The nanobody in this series covered a patch of the phosphocarrier protein HPr from Alphaproteobacteria that took in the N-terminal strand, the last helix, part of a neighbouring helix and the acidic C-terminal tail.

Target sequence: MSENATGSATILDPTGLHARPAVKLARLAKTFDCSVEVAASPEGAWINAKSTNSLMKMKARNGAAIFIRARGAGADSAVCELVALISSNFGDD

Starting nanobody: QVQLVESGGGMVQPGGSLRLSCAASGFTDHILVDSWVRRAPGKGPEWVSTIRPSRGSISYADSVKGRFTISRDNAKNTLYLQMNSLKPEDTALYYCARVDPSSESWSGIHWGQGTQVTVSS

Backbone model:
């Protein structure tokens, strides 16, 4: 049913997924009860989106696609919200 | 009350064009980041395009680059997506999203209800 969800967005920050965007991403991900993971390719490797340190270790560059998956209650909403955040360049100018 | 309302969707043949609109109301005078996101049948949300407030910085997903053009009329508080050379794989529910860059809480992320685009022969 809607217990599993996926989505995708592109890193728009010229410096990539550095500390500031990683903190914002993890902070939003932590608001969801479901598990939330991200990857640089559809096959993985999947990493915990609730961990700022893990997100920074991705070293996702400007222009990189980020794939999102979530499992559990509210997974569809979590993916939608994360796609919106990433797509807005984390609300940055 | 903040609100985003999409319109302009419809059915079109491959190669055709549509212009989507997203009317915004209830927002402050702050300039906000606007995006188009689409959801194809049976699939999750996929980013399409973003326009940022400074200098009108614009970005497109590779799958739509050269075919779609995002624009915004700040006087009318309306976001647009001009879609040309449409393909069956562009079939989706298209949403506009608006993010307030001054908010650290995620209450600053707003979505519309979406407008359906169907590309089929």
């Amino acid at each position: 049913m809607s217990e599993n969800a996926t989505g995708s967005a592109t890193i728009l920050d010229p410096t990539g997924l550095h500390a500031r965007p990683a903190v914002k991403l993890a902070r939003l991900a932590k608001t969801f009860d479901c598990s939330v993971e991200v990857a640089a390719s559809p096959e993985g490797a999947w990493i915990n989106a609730k961990s700022t340190n893990s997100l920074m270790k991705m070293k996702a560059r400007n222009g990189a696609a980020i794939f999102i998956r979530a499992r559990g209650a509210g997974a569809d909403s979590a993916v939608c919200e994360l796609v919106a955040l990433i797509s807005s360049n984390f609300g940055d100018d | 009350q903040v609100q985003l309302v999409e319109s302009g969707g419809g059915m079109v043949q491959p190669g055709g064009s549509l212009r989507l609109s997203c009317a915004a109301s209830g927002f402050t005078d702050h300039i906000l980041v606007d995006s188009w996101v689409r959801r194809a049948p049976g699939k999750g949300p996929e980013w399409v395009s973003t326009i940022r407030p400074s200098r009108g910085s614009i970005s497109y997903a590779d799958s739509v680059k050269g075919r779609f053009t995002i624009s915004r009329d700040n006087a009318k508080n309306t976001l647009y997506l001009q879609m040309n050379s449409l393909k069956p794989e562009d079939t989706a529910l298209y949403y506009c999203a608006r993010v307030d860059p001054s908010s650290e809480s995620w209450s600053g992320i707003h979505w519309g209800q979406g407008t359906q685009v169907t590309v089929s022969s």

Numbering runs sequentially along each chain, without an antibody scheme. All the structures and binding outcomes here came from computation, and none was measured.

At the start, the binder's framework lay across the strand and last helix, while its CDR2 and CDR3 loops reached toward the tail. Every mutation below was made in the binder, on the best design so far, which I call the parent sequence.

## Variant 1: Pro101Arg

Pro101 in CDR3 rested against target Gly91. With Pro101Arg in place, the binder was predicted to outperform the starting sequence. Arginine kept the same contact, so the contacts alone did not explain the gain, although a flexible, positive side chain may have suited the acidic tail. The mutation was carried forward.

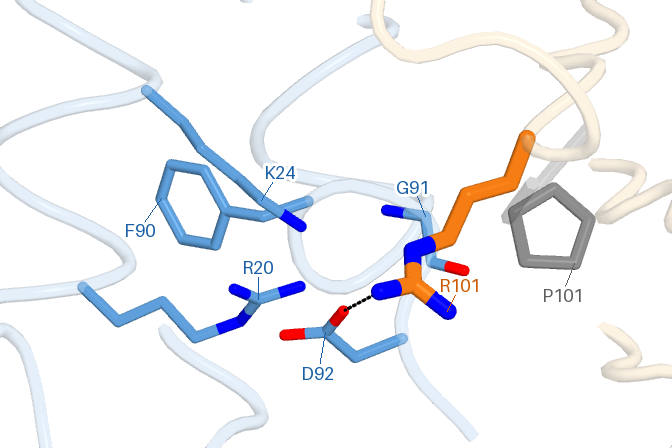
Pro101Arg, with the old side chain in gray, the new one in orange, and target Arg20, Lys24, Phe90, Gly91 and Asp92 in blue. Here and below, any dashes link polar atoms that lie close in one sampled model; the description keeps to bonds found in a majority of the models.

## Variant 2: Thr50His and Ile109Met

Thr50 in CDR2 touched target Leu12 and hydrogen-bonded to the backbone of target Ser87, while Ile109 in CDR3 leaned on target Leu85. The modelled interface after both mutations was plausibly far less stable. No reliable binding pose emerged. Either replacement could have spoiled a close fit, and the pair was discarded.

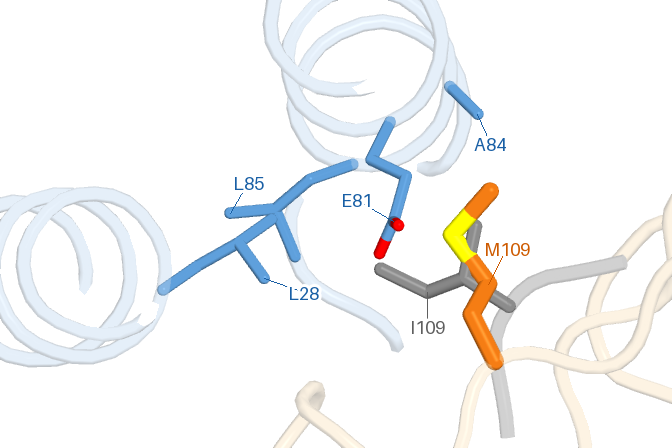
Ile109Met beside target Leu28, Glu81, Ala84 and Leu85.

## Variant 3: Arg101His

Arg101 lay against target Gly91. Under Arg101His, predicted affinity moved sharply downward, and the binder could not be placed with confidence. Histidine is shorter and mostly neutral, so its ring may have fitted poorly while offering the acidic tail little attraction. Arginine stayed.

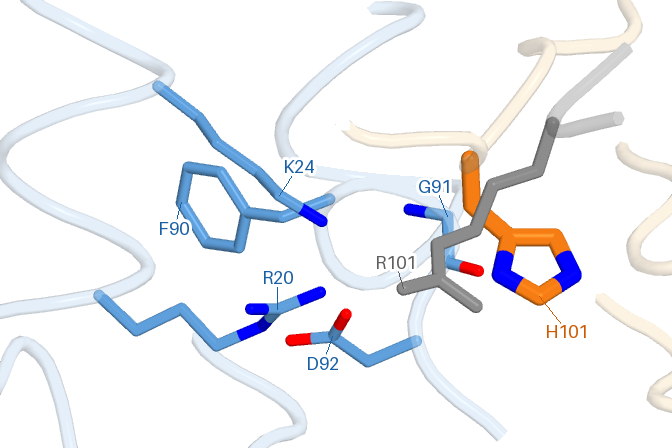
Arg101His with target Arg20, Lys24, Phe90, Gly91 and Asp92.

## Variant 4: Pro53Glu

Pro53 in CDR2 contacted target Asp93. With Pro53Glu in place, the binder roughly matched the parent sequence in the prediction. The glutamate put a negative charge near that aspartate, a repulsion perhaps softened by water and a mobile chain end. Proline was retained.

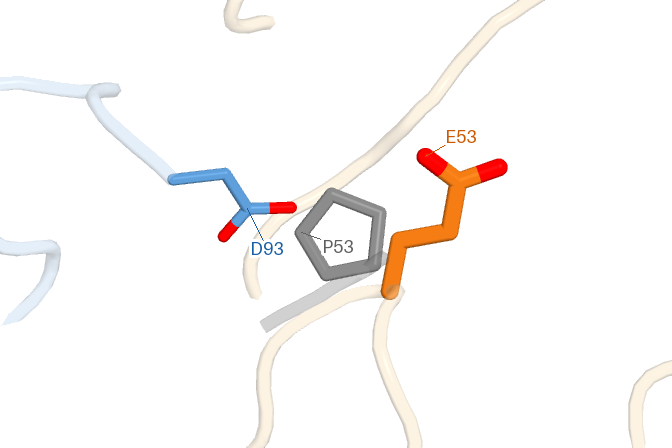
Pro53Glu next to target Asp93.

## Variant 5: Ile109Arg

Ile109 made a hydrophobic contact with target Leu85. After Ile109Arg, the computed interface was plausibly much less stable, with no dependable pose. A long, charged side chain was probably a poor partner for the leucine, even with target Glu81 nearby, and the parent sequence stood.

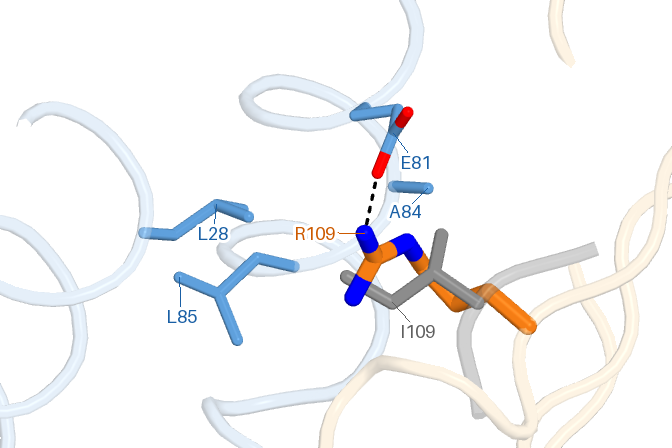
Ile109Arg among target Leu28, Glu81, Ala84 and Leu85.

## Variant 6: Ile109Met

Here the isoleucine against target Leu85 became methionine, with no other change. Under Ile109Met, predicted affinity fell steeply, and no convincing complex formed. Hydrophobicity alone was apparently insufficient, suggesting that isoleucine's compact, branched shape mattered. This rejected mutation was enough to account for variant 2, leaving the effect of Thr50His unknown.

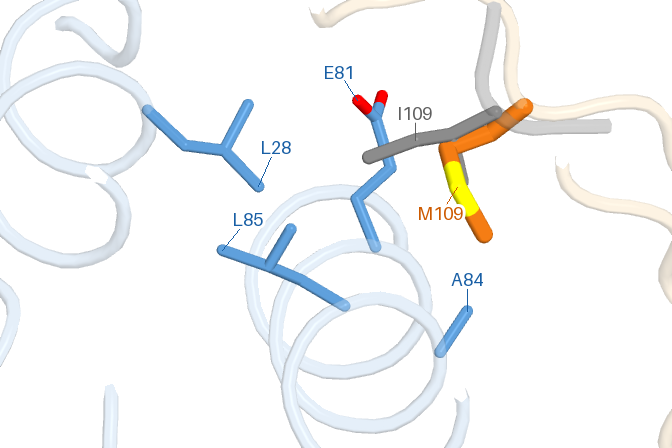
Ile109Met with target Leu28, Glu81, Ala84 and Leu85.

## Variant 7: Ser35His

Ser35 in CDR1 only grazed target Ser87 and Ser88. With Ser35His in place, the binder was predicted to underperform the parent sequence. The pose shifted, leaving histidine brushing target Ala84, and binder Val33, Val37 and Pro45 lost their respective contacts with target Ser88, Val83 and Gly7. The ring probably needed more room than the site offered, so serine remained.

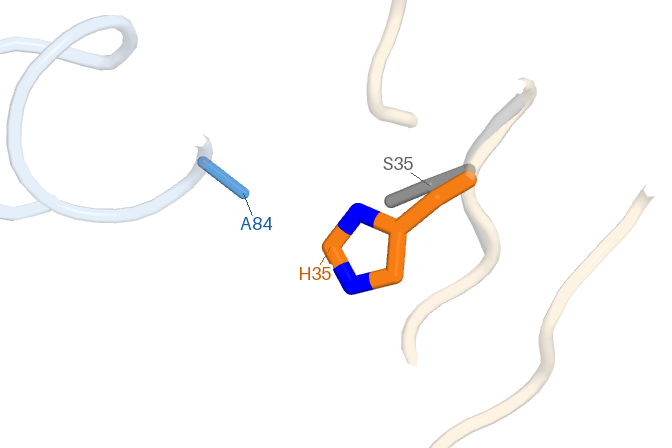
Ser35His near target Ala84, with the old binder overlaid on the new pose.

## Variant 8: Ser35Tyr

The same serine, lightly touching target Ser87 and Ser88, became tyrosine. The modelled interface after Ser35Tyr was plausibly far less stable, and this time no trustworthy pose was found. The larger ring fared worse than histidine, as one would expect of crowding against the helix, and it too was dropped.

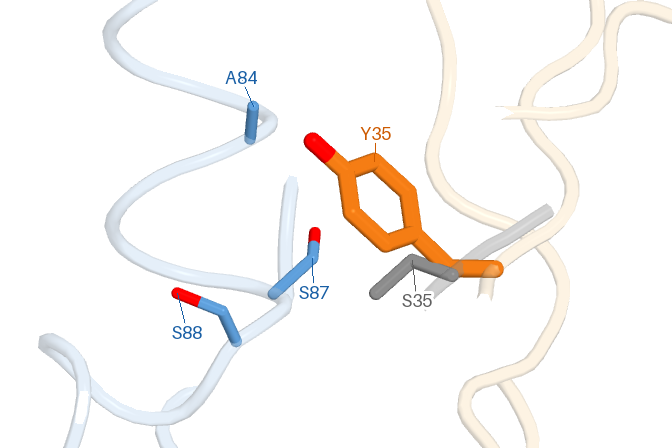
Ser35Tyr facing target Ala84, Ser87 and Ser88.

## Variant 9: Val99Glu

Val99 in CDR3 sat against target Ser88. Under Val99Glu, computed affinity moved far downward, and the binder's placement became uncertain. Burying a carboxylate against the helix would cost it its surrounding water, which may explain the loss. Valine was kept.

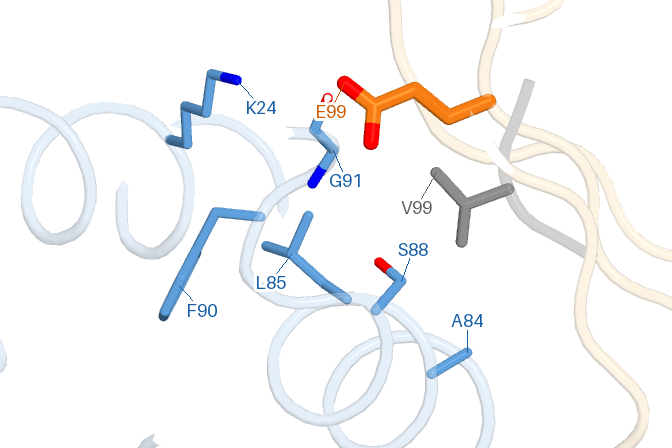
Val99Glu with target Lys24, Ala84, Leu85, Ser88 and Phe90.

## Variant 10: Thr50Leu and Arg52Lys

Thr50 contacted target Leu12 and the Ser87 backbone, and Arg52 in CDR2 lay against target Asp93. With both mutations in place, the binder was predicted to fall far short of the parent sequence. It had no reliable pose and was set aside. Leucine could not make threonine's side-chain hydrogen bond, but the lysine may also have contributed.

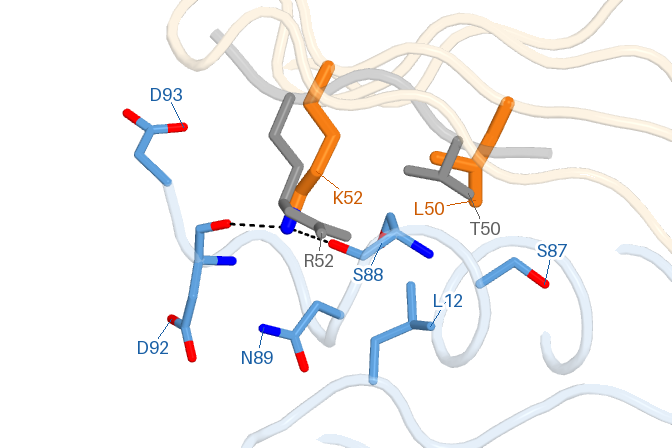
Thr50Leu and Arg52Lys with target Leu12, Ser87, Asn89, Asp92 and Asp93.

## Variant 11: Thr50Ala and Trp106Tyr

Thr50 bridged target Leu12 and Ser87, while Trp106 in CDR3 spread over target Lys24, Arg27, Leu28 and Leu85. After the two mutations, the predicted interface was plausibly much less stable, with no clear binding arrangement. Both side chains shrank, so a missing hydrogen bond, reduced packing or both could have been responsible. The parent sequence was unchanged.

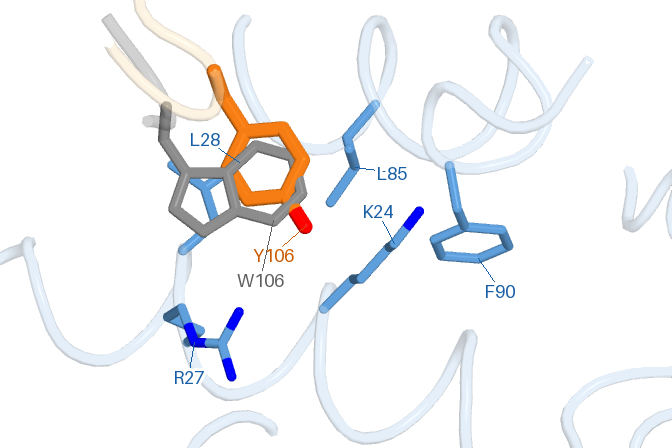
Trp106Tyr beside target Lys24, Arg27, Leu28, Leu85 and Phe90.

## Variant 12: Ile31Phe and Arg52Ile

Ile31 in CDR1 had no consistent target contact, and Arg52 rested on target Asp93. Under Ile31Phe and Arg52Ile, predicted affinity moved strongly upward. Phe31 also lacked a steady partner, and Ile52 only skimmed target Asn89 and Asp92, so the contacts did not explain the gain. The loops may have settled into a better shape, but neither mutation could be credited alone. Both entered the parent sequence.

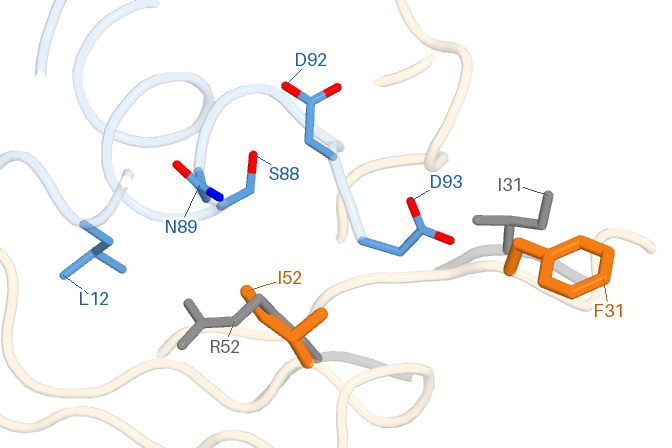
Ile31Phe and Arg52Ile with target Leu12, Ser88, Asn89, Asp92 and Asp93.

## Variant 13: Trp106Tyr

In the new parent sequence, Trp106 packed against target Leu28. With Trp106Tyr in place, the binder was predicted to outperform that parent. Tyrosine made only light contact with target Leu28 and Glu81, and its smaller, more polar ring may have suited this edge of the interface. It was carried forward. This cast suspicion on Thr50Ala in variant 11, although the background had changed in between.

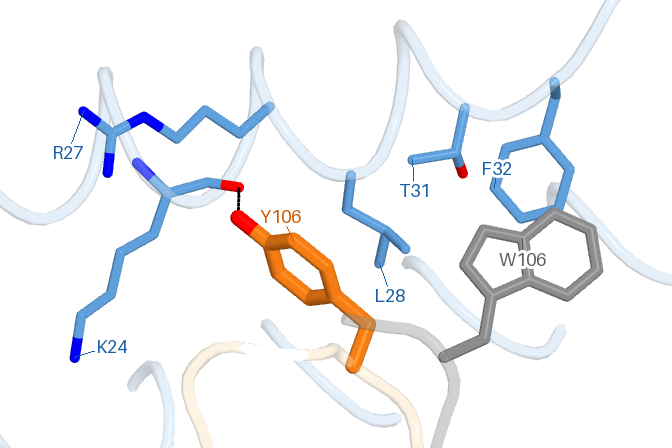
Trp106Tyr with target Lys24, Arg27, Leu28, Thr31 and Phe32.

## Variant 14: Arg101Lys

By now Arg101 lightly touched target Gly91, Asp92 and Asp93. The modelled interface after Arg101Lys was plausibly as stable as before. Lysine lay against target Asp93, consistent with either long, positive side chain serving beside the tail. With no clear gain, arginine stayed.

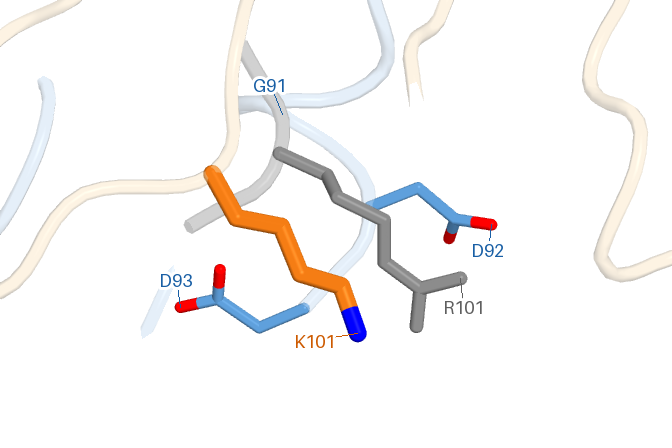
Arg101Lys alongside target Gly91, Asp92 and Asp93.

## Variant 15: Ser59Glu

Ser59 in CDR2 contacted target Leu12. Under Ser59Glu, predicted affinity hardly moved. Glutamate preserved the contact, perhaps through its methylene groups while its charge faced solvent. The mutation was not adopted.

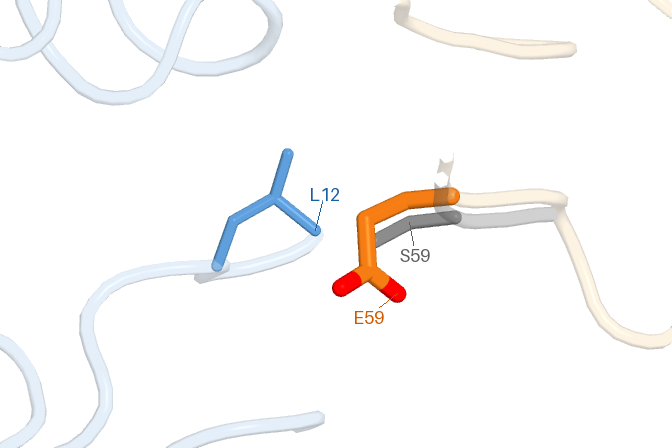
Ser59Glu next to target Leu12.

## Variant 16: Ile52His and Ile109Tyr

Ile52 now rested against target Asp92, and Ile109 grazed target Leu28, Glu81, Ala84 and Leu85. With both mutations in place, the binder was predicted to underperform the parent sequence by a wide margin, and no credible pose emerged. A poorly fitting tyrosine would agree with the earlier results at binder position 109, but histidine's share was unresolved. Both isoleucines remained.

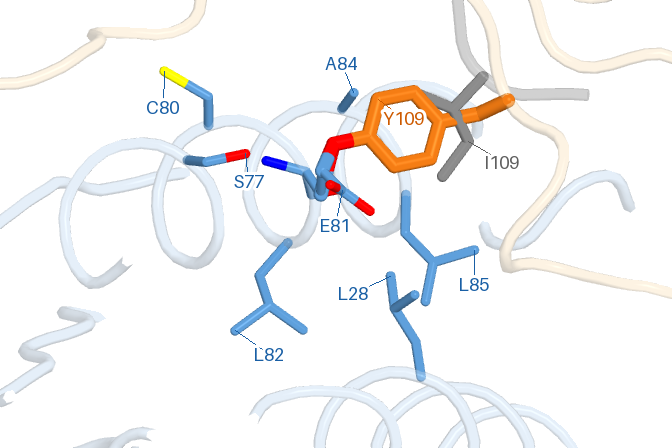
Ile109Tyr among target Leu28, Cys80, Glu81, Ala84 and Leu85.

## Variant 17: Arg55Ser

Arg55 in CDR2 packed against target Asp92 and formed a salt bridge with it. After Arg55Ser, the computed interface was plausibly far less stable. Serine made no lasting target contact, and binder Ile52 also lost its hold on that aspartate. The arginine, which was retained, probably held the tail against the loop.

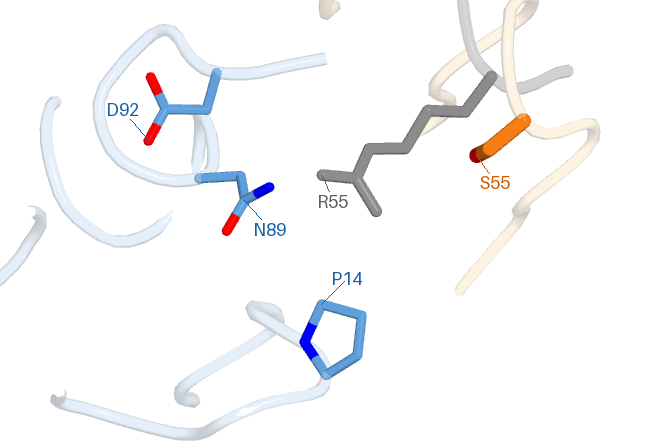
Arg55Ser with target Pro14, Asn89 and Asp92.

## Variant 18: Ala97Phe

Ala97, at the base of CDR3, just reached target Ala84. Under Ala97Phe, predicted affinity dropped a long way. Phenylalanine packed against target Ala84 and Ser87, and binder Ile109 gained packing on target Ala84, but binder Ser59 lost target Leu12. Those changes did not readily explain so large a drop, though the ring may have wedged the surfaces out of alignment. Alanine stayed.

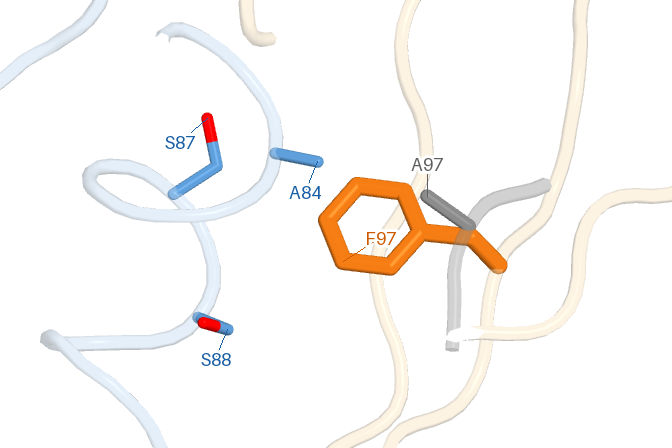
Ala97Phe facing target Ala84, Ser87 and Ser88.

## Variant 19: Ser54Arg

Ser54 in CDR2 hydrogen-bonded to target Asp92. With Ser54Arg in place, the binder was predicted to underperform the parent sequence. Arg54 formed a salt bridge with target Asp93, and binder Ser35 gained contact with target Ser87. Binder Ile52 and Arg55 both left target Asp92 for Asp93, with Arg55 trading its salt bridge for a hydrogen bond to the backbone. The new charge pair seemed to displace a better network, and it was not kept.

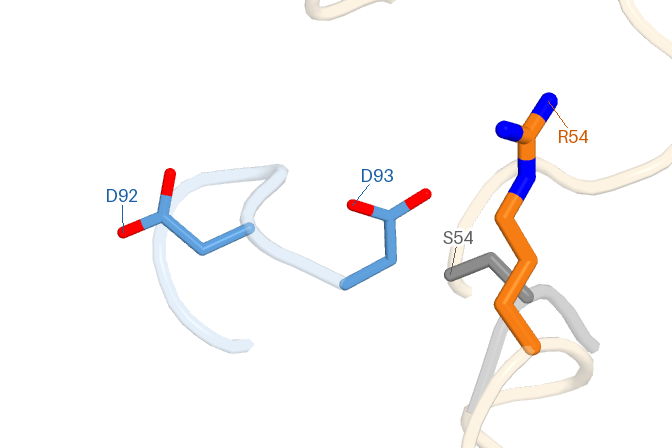
Ser54Arg beside target Asp92 and Asp93.

## The resulting design

Variant 13 was the best overall. It carried Ile31Phe, Arg52Ile, Pro101Arg and Trp106Tyr, and was predicted to bind far better than the start, through a confidently modelled interface.

Final sequence: QVQLVESGGGMVQPGGSLRLSCAASGFTDHFLVDSWVRRAPGKGPEWVSTIIPSRGSISYADSVKGRFTISRDNAKNTLYLQMNSLKPEDTALYYCARVDRSSESYSGIHWGQGTQVTVSS

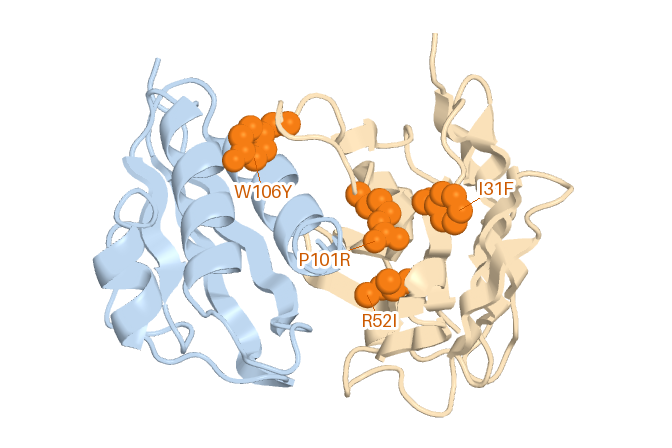
The final complex, with the target in pale blue, the binder in pale orange and the side chains that differ from the start as orange spheres.

## What this target wanted

The predictions favored a largely hydrophobic framework face over the target's strand and last helix. Binder Pro45 and Trp47 made backbone hydrogen bonds with target Ser8 and, together with Val37 and Trp111, covered target Leu12, Val79, Cys80, Val83 and Ala84. Binder Arg39 paired with target Asp76. These positions were never varied, so their importance rested on the structure alone.

Along the helix, the predictions favored compact binder side chains: small Ser35 and Ala97, and branched, nonpolar Val99 and Ile109. Thr50, with its hydrogen bond to the target Ser87 backbone, also looked worth keeping, although it was never mutated alone. Tyrosine was preferred to tryptophan at binder position 106 in the later background.

At the acidic tail, they favored binder Ser54 and Arg55 converging on target Asp92, and arginine or lysine at binder position 101. Binder Phe31 and Ile52 were supported only as a pair, and positions 53 and 59 tolerated glutamate. The things to avoid were added bulk or charge against the helix, loss of the Arg55 salt bridge, and a competing charge that drew CDR2 away from target Asp92.